Redesigning a minibinder against a ketosteroid isomerase-related protein

The target is a ketosteroid isomerase-related protein from Actinomycetes: MTERDHGVAGPREIVERLRRGLLGEAGAVEFTEDAVYETPFALPGMARRFTGRAAIQRHLADRAAEGMRAALDIREAVATIYDTTDPEVVAFEFDLSGVRSENAAALAGTPFRFTSSIGVLRARDGQIAHWRDFPNFLGGAEAAGALPRLAALLGGQTMP

Our starting design is a minibinder of 84 residues: GDDEEVFERLLKGIKDPEEAELLKLVFRAAGGNMNKMYFILMFLPDEKLKEFKKYVKEKGVDIKDPKEMAKAFKKFLKEFIFSR

The two are predicted to dock like this:
């Protein structure tokens, strides 16, 4: 075993870097050139799979610009990480809490707390090779005060 | 593309014309991308979407041009949502 093997970030460290990114730390995580990012529980019509570093980075940058930080001021992020029998792979949960931002209208300034996602992540050479991401869309919409709108949008086509 | 077809099917289920127009606004603000549309809808309250609608009207943005609408939305977010 060489010193270089001990210096390469494993999947636990990569998840910890993702956790810090939720609190605003930039540039912490890289994808392999041929990485795959998936969202198997995506809402109807959402893309569920992105292949390649560029496509994934573009998607995640767009998501950050138009995502939960508009309504939620995230003050704490907790990662619960589960090792697997494959040393390249971990499963994990993120729990977020904080205060609803001034953009949350009537809910502004109130506390929120929810499990934001679970994931399964494979690391290779200190980078993300494969990430199956399972966001808690209902919990996020509830935290942001948008659950009734989301429910109406998704269910309205089949209800009088 | 595929996103436009999915959006049109979703839109057919919306009976309130004001809600339908709001969804069209948001889909164009998302640059015709369903994922972005959902994130905007989940995390930007109705009050802020109404402000964006006024913003594009006042600026004379071509609402038929998804690139112009997406550009306007990014500027709106920077100036009015994330400016603090």
């Amino acid at each position: 075993m060489t010193e270089r093997d001990h210096g390469v970030a494993g999947p636990r460290e990569i998840v910890e870097r993702l956790r810090r990114g939720l609190l605003g730390e930039a540039g912490a995580v890289e994808f392999t050139e041929d990485a795959v990012y998936e969202t198997p529980f995506a809402l109807p019509g959402m893309a569920r799979r992105f292949t390649g570093r560029a496509a994934i980075q573009r998607h995640l940058a767009d998501r950050a610009a138009e995502g939960m930080r508009a309504a939620l001021d995230i003050r704490e992020a907790v990662a619960t990480i589960y090792d697997t029998t494959d040393p390249e792979v971990v499963a994990f949960e993120f729990d977020l809490s904080g205060v609803r931002s001034e953009n949350a209208a009537a809910l502004a300034g109130t506390p929120f707390r929810f499990t934001s996602s679970i994931g399964v992540l494979r690391a290779r050479d200190g980078q993300i090779a494969h990430w199956r991401d399972f966001p808690n869309f209902l919990g996020g919409a509830e935290a942001a005060g948008a659950l009734p709108r989301l429910a109406a949008l998704l269910g309205g086509q089949t209800m009088p | 593309g595929d996103d436009e077809e999915v959006f049109e099917r979703l839109l057919k289920g919306i009976k309130d014309p004001e809600e339908a127009e709001l969804l069209k606004l948001v889909f164009r603000a998302a640059g015709g991308n369903m994922n972005k549309m959902y994130f905007i809808l989940m995390f930007l309250p109705d009050e802020k979407l109404k402000e964006f609608k006024k913003y594009v009207k006042e600026k004379g943005v071509d609402i038929k041009d998804p690139k112009e609408m997406a550009k306007a939305f990014k500027k709106f977010l920077k100036e009015f949502i994330f400016s603090r």

The binder's third helix lies across the site, meeting the target's L43–A47 loop, the stretch from H59 to M68, and a largely nonpolar surface that includes F137, A144, L150 and L153. The target also presents acidic D62 and E66 and basic R149. All the structures and binding outcomes we discuss are computed, and none is measured. Each step starts from the best design so far.

We begin with I14M, in a binder loop where isoleucine just grazes target L153. The substitution is predicted to be harmless but brings no gain, so isoleucine stays. Methionine brushes target G156 instead, apparently trading one marginal contact for another.

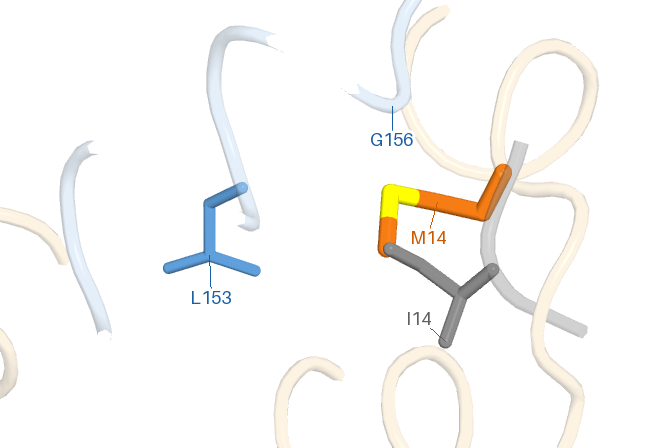
I14M is shown with the old side chain in gray, the new one in orange, and target L153 and G156 in blue. Dashes in these pictures mark polar contacts in a single prediction; the description keeps to bonds found in a majority of the models.

Next comes K36R in helix 3, where lysine forms a salt bridge with target D62. The prediction is essentially unchanged, and we keep lysine. Arginine rests against D62 but pairs with target E66, which suggests that either acid can serve as a partner.

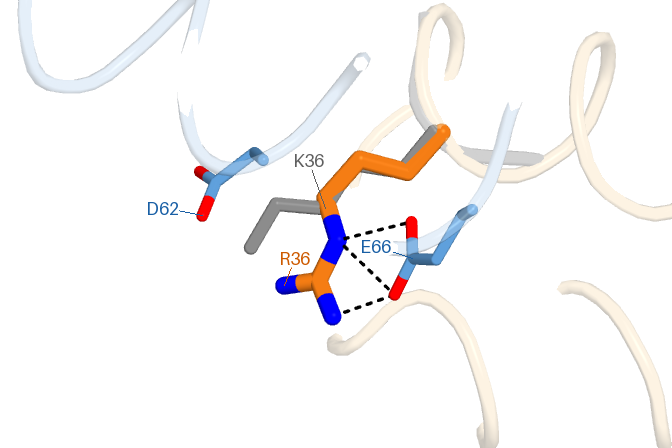
K36R appears beside target D62 and E66.

In helix 2, L23F replaces a leucine that rests on target L153. This is predicted to be helpful, and it carries forward. Phenylalanine keeps that contact and also reaches target R149 and A152. The broader ring probably covers more of this target helix than leucine can.

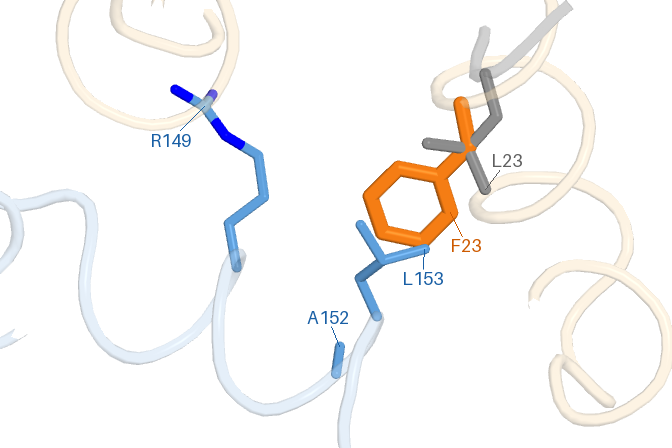
L23F is drawn with target R149, A152 and L153.

Now consider D46Q, K48R and L49D in helix 4, with L77I in helix 5. Binder D46 forms a salt bridge with target R149, and K48 touches target N103. L49 skims target R149, while L77 skims target A65 and E66. The set is predicted to be very harmful and is dropped.

Binder Q46 now meets target P148, and D49 takes over the salt bridge. R48 hydrogen-bonds to the backbone of target E102 and touches A105, I77 has no steady partner, and binder Y38 loses target L150 and L154. Putting a charge in place of leucine may disturb the binder's own packing, though we cannot separate the effects.

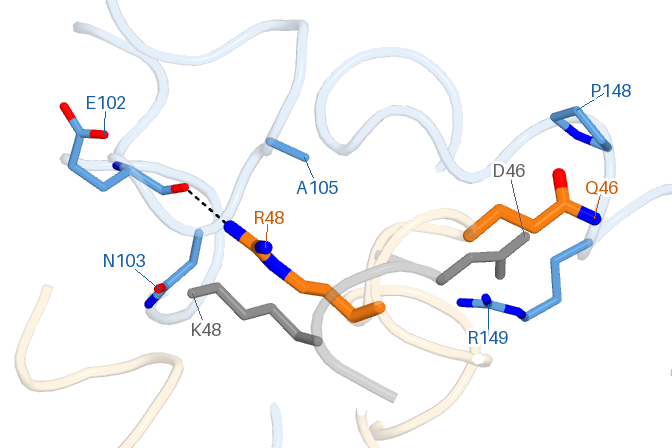
K48R and D46Q are shown among target E102, N103, A105, P148 and R149.

V6E changes a helix 1 valine lying against target G45. It comes out as harmless in the prediction, without improvement, so valine remains. Glutamate makes the same contact, and its charge seems to find no use there.

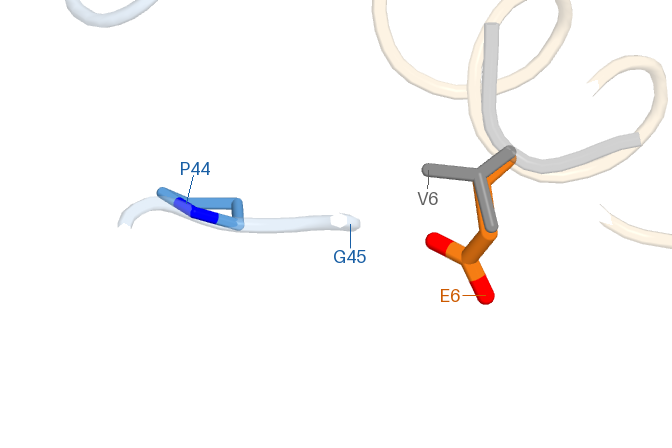
V6E sits beside target P44 and G45.

With N35D we return to helix 3, where asparagine touches target M46 and H59 and hydrogen-bonds to the backbone of A47. The predicted effect is neutral, and asparagine stays. Aspartate preserves these contacts, plausibly because its shape is so similar.

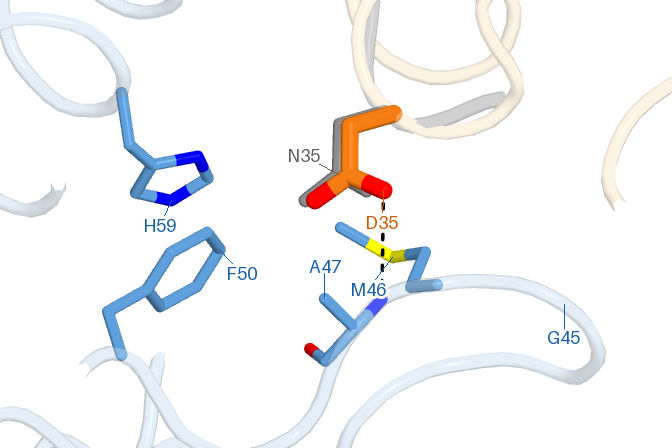
N35D is drawn with target G45, M46, A47, F50 and H59.

The next step combines K36T, Y38L, L41F and F43L, all in helix 3. The lysine pairs with target D62. The tyrosine spans the target's L43–M46 segment and L150, L153 and L154. The leucine's backbone hydrogen-bonds to target R149, and the phenylalanine nestles among target G67, M68, G140 and A144.

Together these are predicted to be severely harmful, and none is kept. The variant cannot be placed reliably on the target, so we have no new contacts to interpret. Removing both aromatic rings may strip out the heart of the interface.

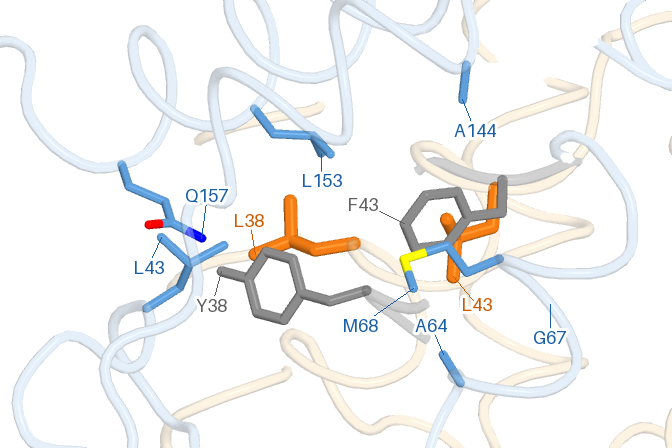
F43L and Y38L appear with target L43, A64, G67, M68, A144, L153 and Q157.

What about L10K, in helix 1? Here leucine makes only glancing contact with target P44, L153 and Q157. The substitution is predicted to be harmful, so leucine stays. Lysine does lie against L153, but binder I14 loses that residue and binder F23 loses target R149. A charge here may unsettle the neighboring nonpolar side chains.

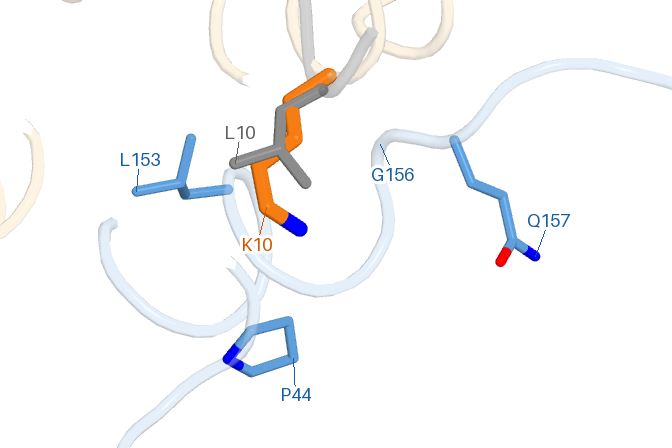
L10K is shown near target P44, L153, G156 and Q157.

I14V revisits the loop isoleucine, which in the best design so far rests on target L153. Valine is predicted to be helpful and is adopted. It holds the same contact, while binder L10 gains target L154 and binder Y38 loses L153. Since methionine made no difference, a shorter side chain may settle more easily here, but the contacts offer no clear explanation.

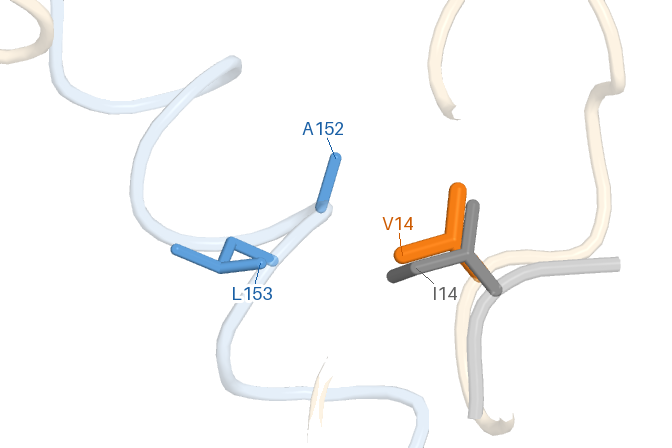
I14V is drawn beside target A152 and L153.

We then try R9E, P45G, E47T and K74S. The proline, in the loop after helix 3, lies against target N103, A104 and A105. Binder R9 grazes target Q157, E47 grazes target A105, and K74 has no steady contact. The prediction marks this combination as harmful, and it is set aside.

The new glycine makes a backbone-to-backbone hydrogen bond with target N103, but binder I81 loses its own bond there. The other new residues find no lasting partners. Glycine may loosen a loop that proline held in shape, although it is not tested alone.

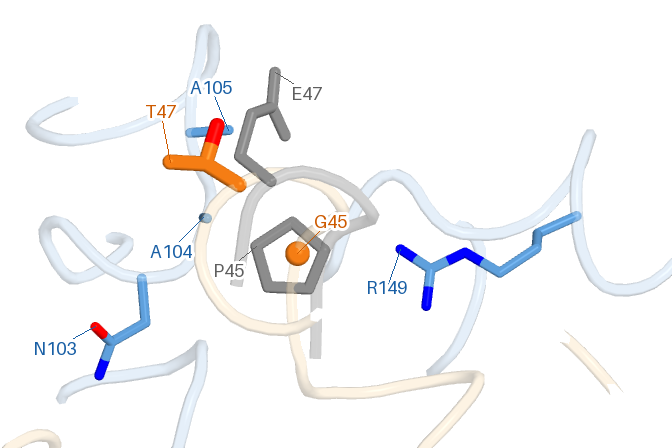
P45G and E47T appear with target N103, A104, A105 and R149.

Another helix 3 combination is K36R, M37F, F39M and M42I. Beforehand, the lysine pairs with target D62, M37 brushes target L153, F39 touches target M46 and R63, and M42 meets target F137 and A141. This set is predicted to be helpful and gives us a new best design so far.

Arginine retains the D62 salt bridge, and binder F37 now sits against target L153, as Y38 does again. M39 keeps target R63, and I42 keeps target A141. Better burial of L153 is a plausible reason. K36R alone was neutral earlier, but we cannot assign the credit among the others.

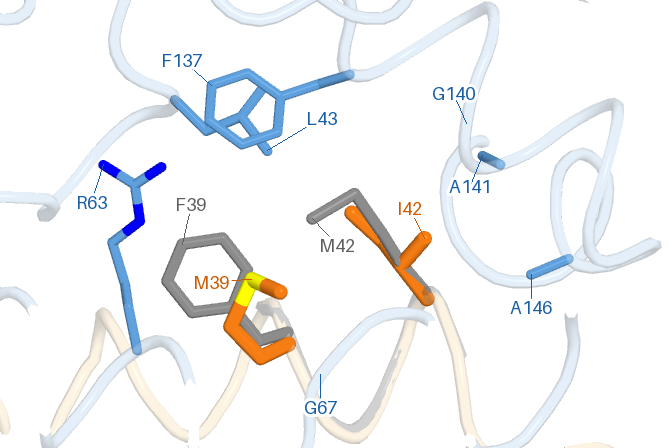
M42I and F39M are shown with target L43, R63, G67, F137, G140, A141 and A146.

Now we take Y38L by itself. The tyrosine touches target L43, M46, L150 and L153 and hydrogen-bonds to the backbone of P44. Leucine is predicted to be harmful, and tyrosine stays. The smaller side chain reaches only target L43 and M46, and nearby binder N35 loses its packing on target M46 and H59. Tyrosine probably suits this spot because its ring spans the gap from loop to helix while its hydroxyl can bond to the backbone.

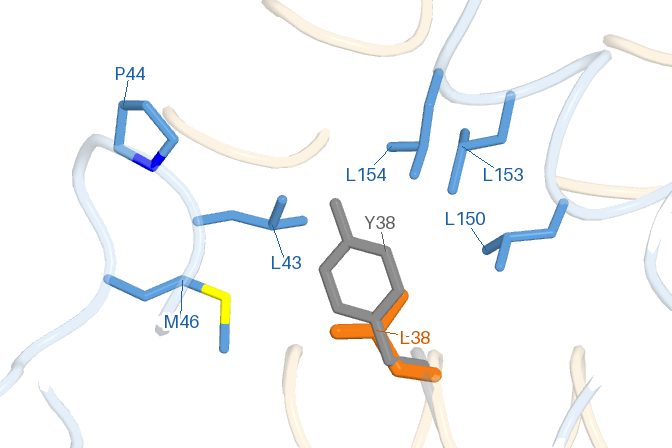
Y38L is drawn among target L43, P44, M46, L150, L153 and L154.

D3H, F43Q, P45V and F73K come next. Binder D3, in helix 1, skims target G45, and F73, in helix 5, skims target E66. F43 occupies the patch around target M68 and G140, while P45 meets target A71, N103 and A104. The predicted effect is very harmful, and the variant is discarded. No dependable bound arrangement emerges. Polar glutamine may suit the nonpolar patch poorly, and both variants lacking F43 fare badly, but each carries other substitutions.

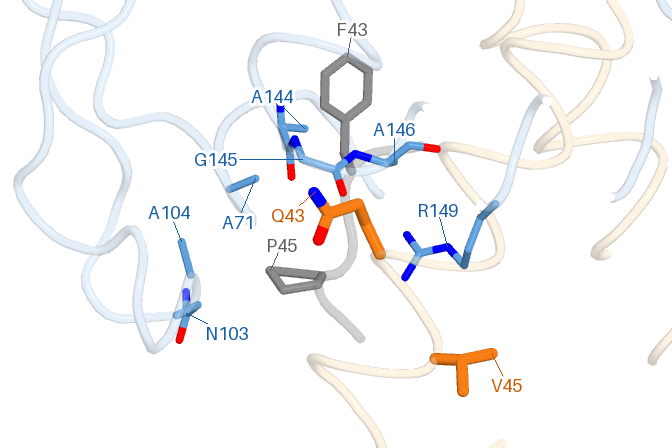
F43Q and P45V, laid onto the earlier design's pose, appear with target A71, N103, A104, A144, G145, A146 and R149.

We turn to L25I, L41V, A70R and F73Y. Binder L25, in helix 2, and binder A70, in helix 5, have no steady target contact. L41 bonds through its backbone to target R149, and F73 grazes target E66. These substitutions are predicted to be helpful, and all carry forward.

V41 keeps the backbone bond and adds target L150, while R70 forms a salt bridge with target E66. I25 and Y73 engage the target no more than their predecessors. Elsewhere, binder F23, Y38 and I42 regain target R149, L154 and F137, respectively. Closer packing and the new charge pair could both contribute.

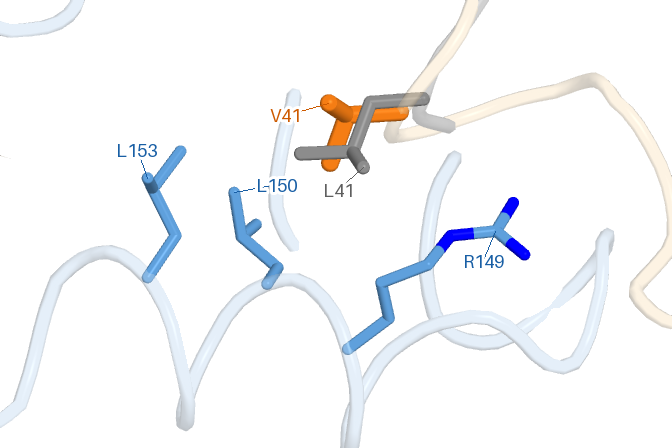
L41V is shown with target R149, L150 and L153.

Then we have F23L, L44F, D46E and R70M. Binder F23 covers target R149, A152 and L153. L44, in a loop, bonds to R149 through its backbone, D46 pairs with that same arginine, and R70 pairs with target E66. The combination is predicted to be harmful and is not kept.

F44 adds target A70 while holding its backbone bond, and E46 preserves its salt bridge. However, L23 only brushes the target, and M70 loses E66. Those losses probably outweigh the added contact, consistent with the earlier single substitution at position 23.

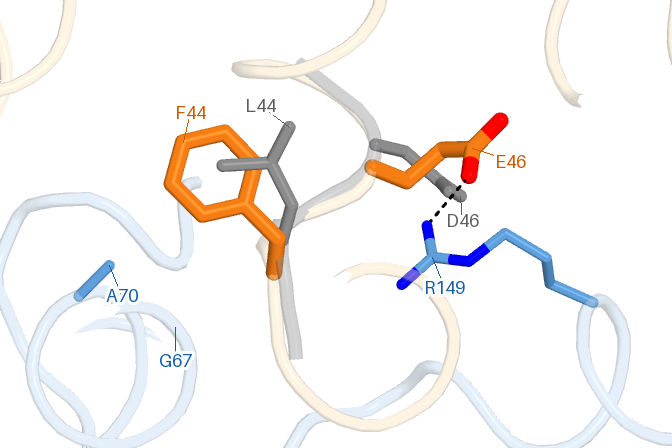
L44F and D46E are drawn with target G67, A70 and R149.

The overall best design therefore carries I14V, L23F, L25I, K36R, M37F, F39M, L41V, M42I, A70R and F73Y. It is predicted to be far better than the start, with a confidently modelled interface.

Its sequence is: GDDEEVFERLLKGVKDPEEAELFKIVFRAAGGNMNRFYMIVIFLPDEKLKEFKKYVKEKGVDIKDPKEMRKAYKKFLKEFIFSR

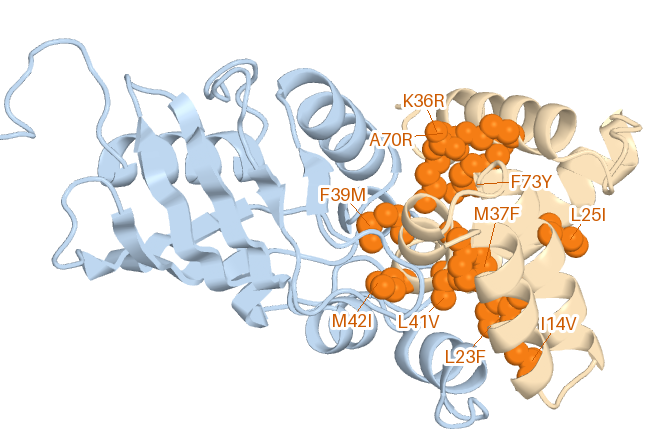
The whole complex shows the target in pale blue and the binder in pale orange, with side chains that differ from the start as orange spheres.

So what does this target want? The predictions favor an interface built on helix 3, with tyrosine at binder position 38 linking the target's P44 loop to its L150–L154 surface, and phenylalanine at 43 against target M68, G140 and A144. Around target L153, they favor phenylalanine at 23 and valine at 14, each supported by a single substitution. Phenylalanine at 37, methionine at 39 and branched nonpolar residues at 41 and 42 have support only in combination.

Around this core, the favored design matches charges, with basic residues at binder 36 and 70 facing target D62 and E66, and an acid at 46 facing target R149. The predictions argue against lysine at 10 and leucine at 38. More tentatively, they warn against removing the ring at 43, replacing the proline at 45, or putting a charge at 49.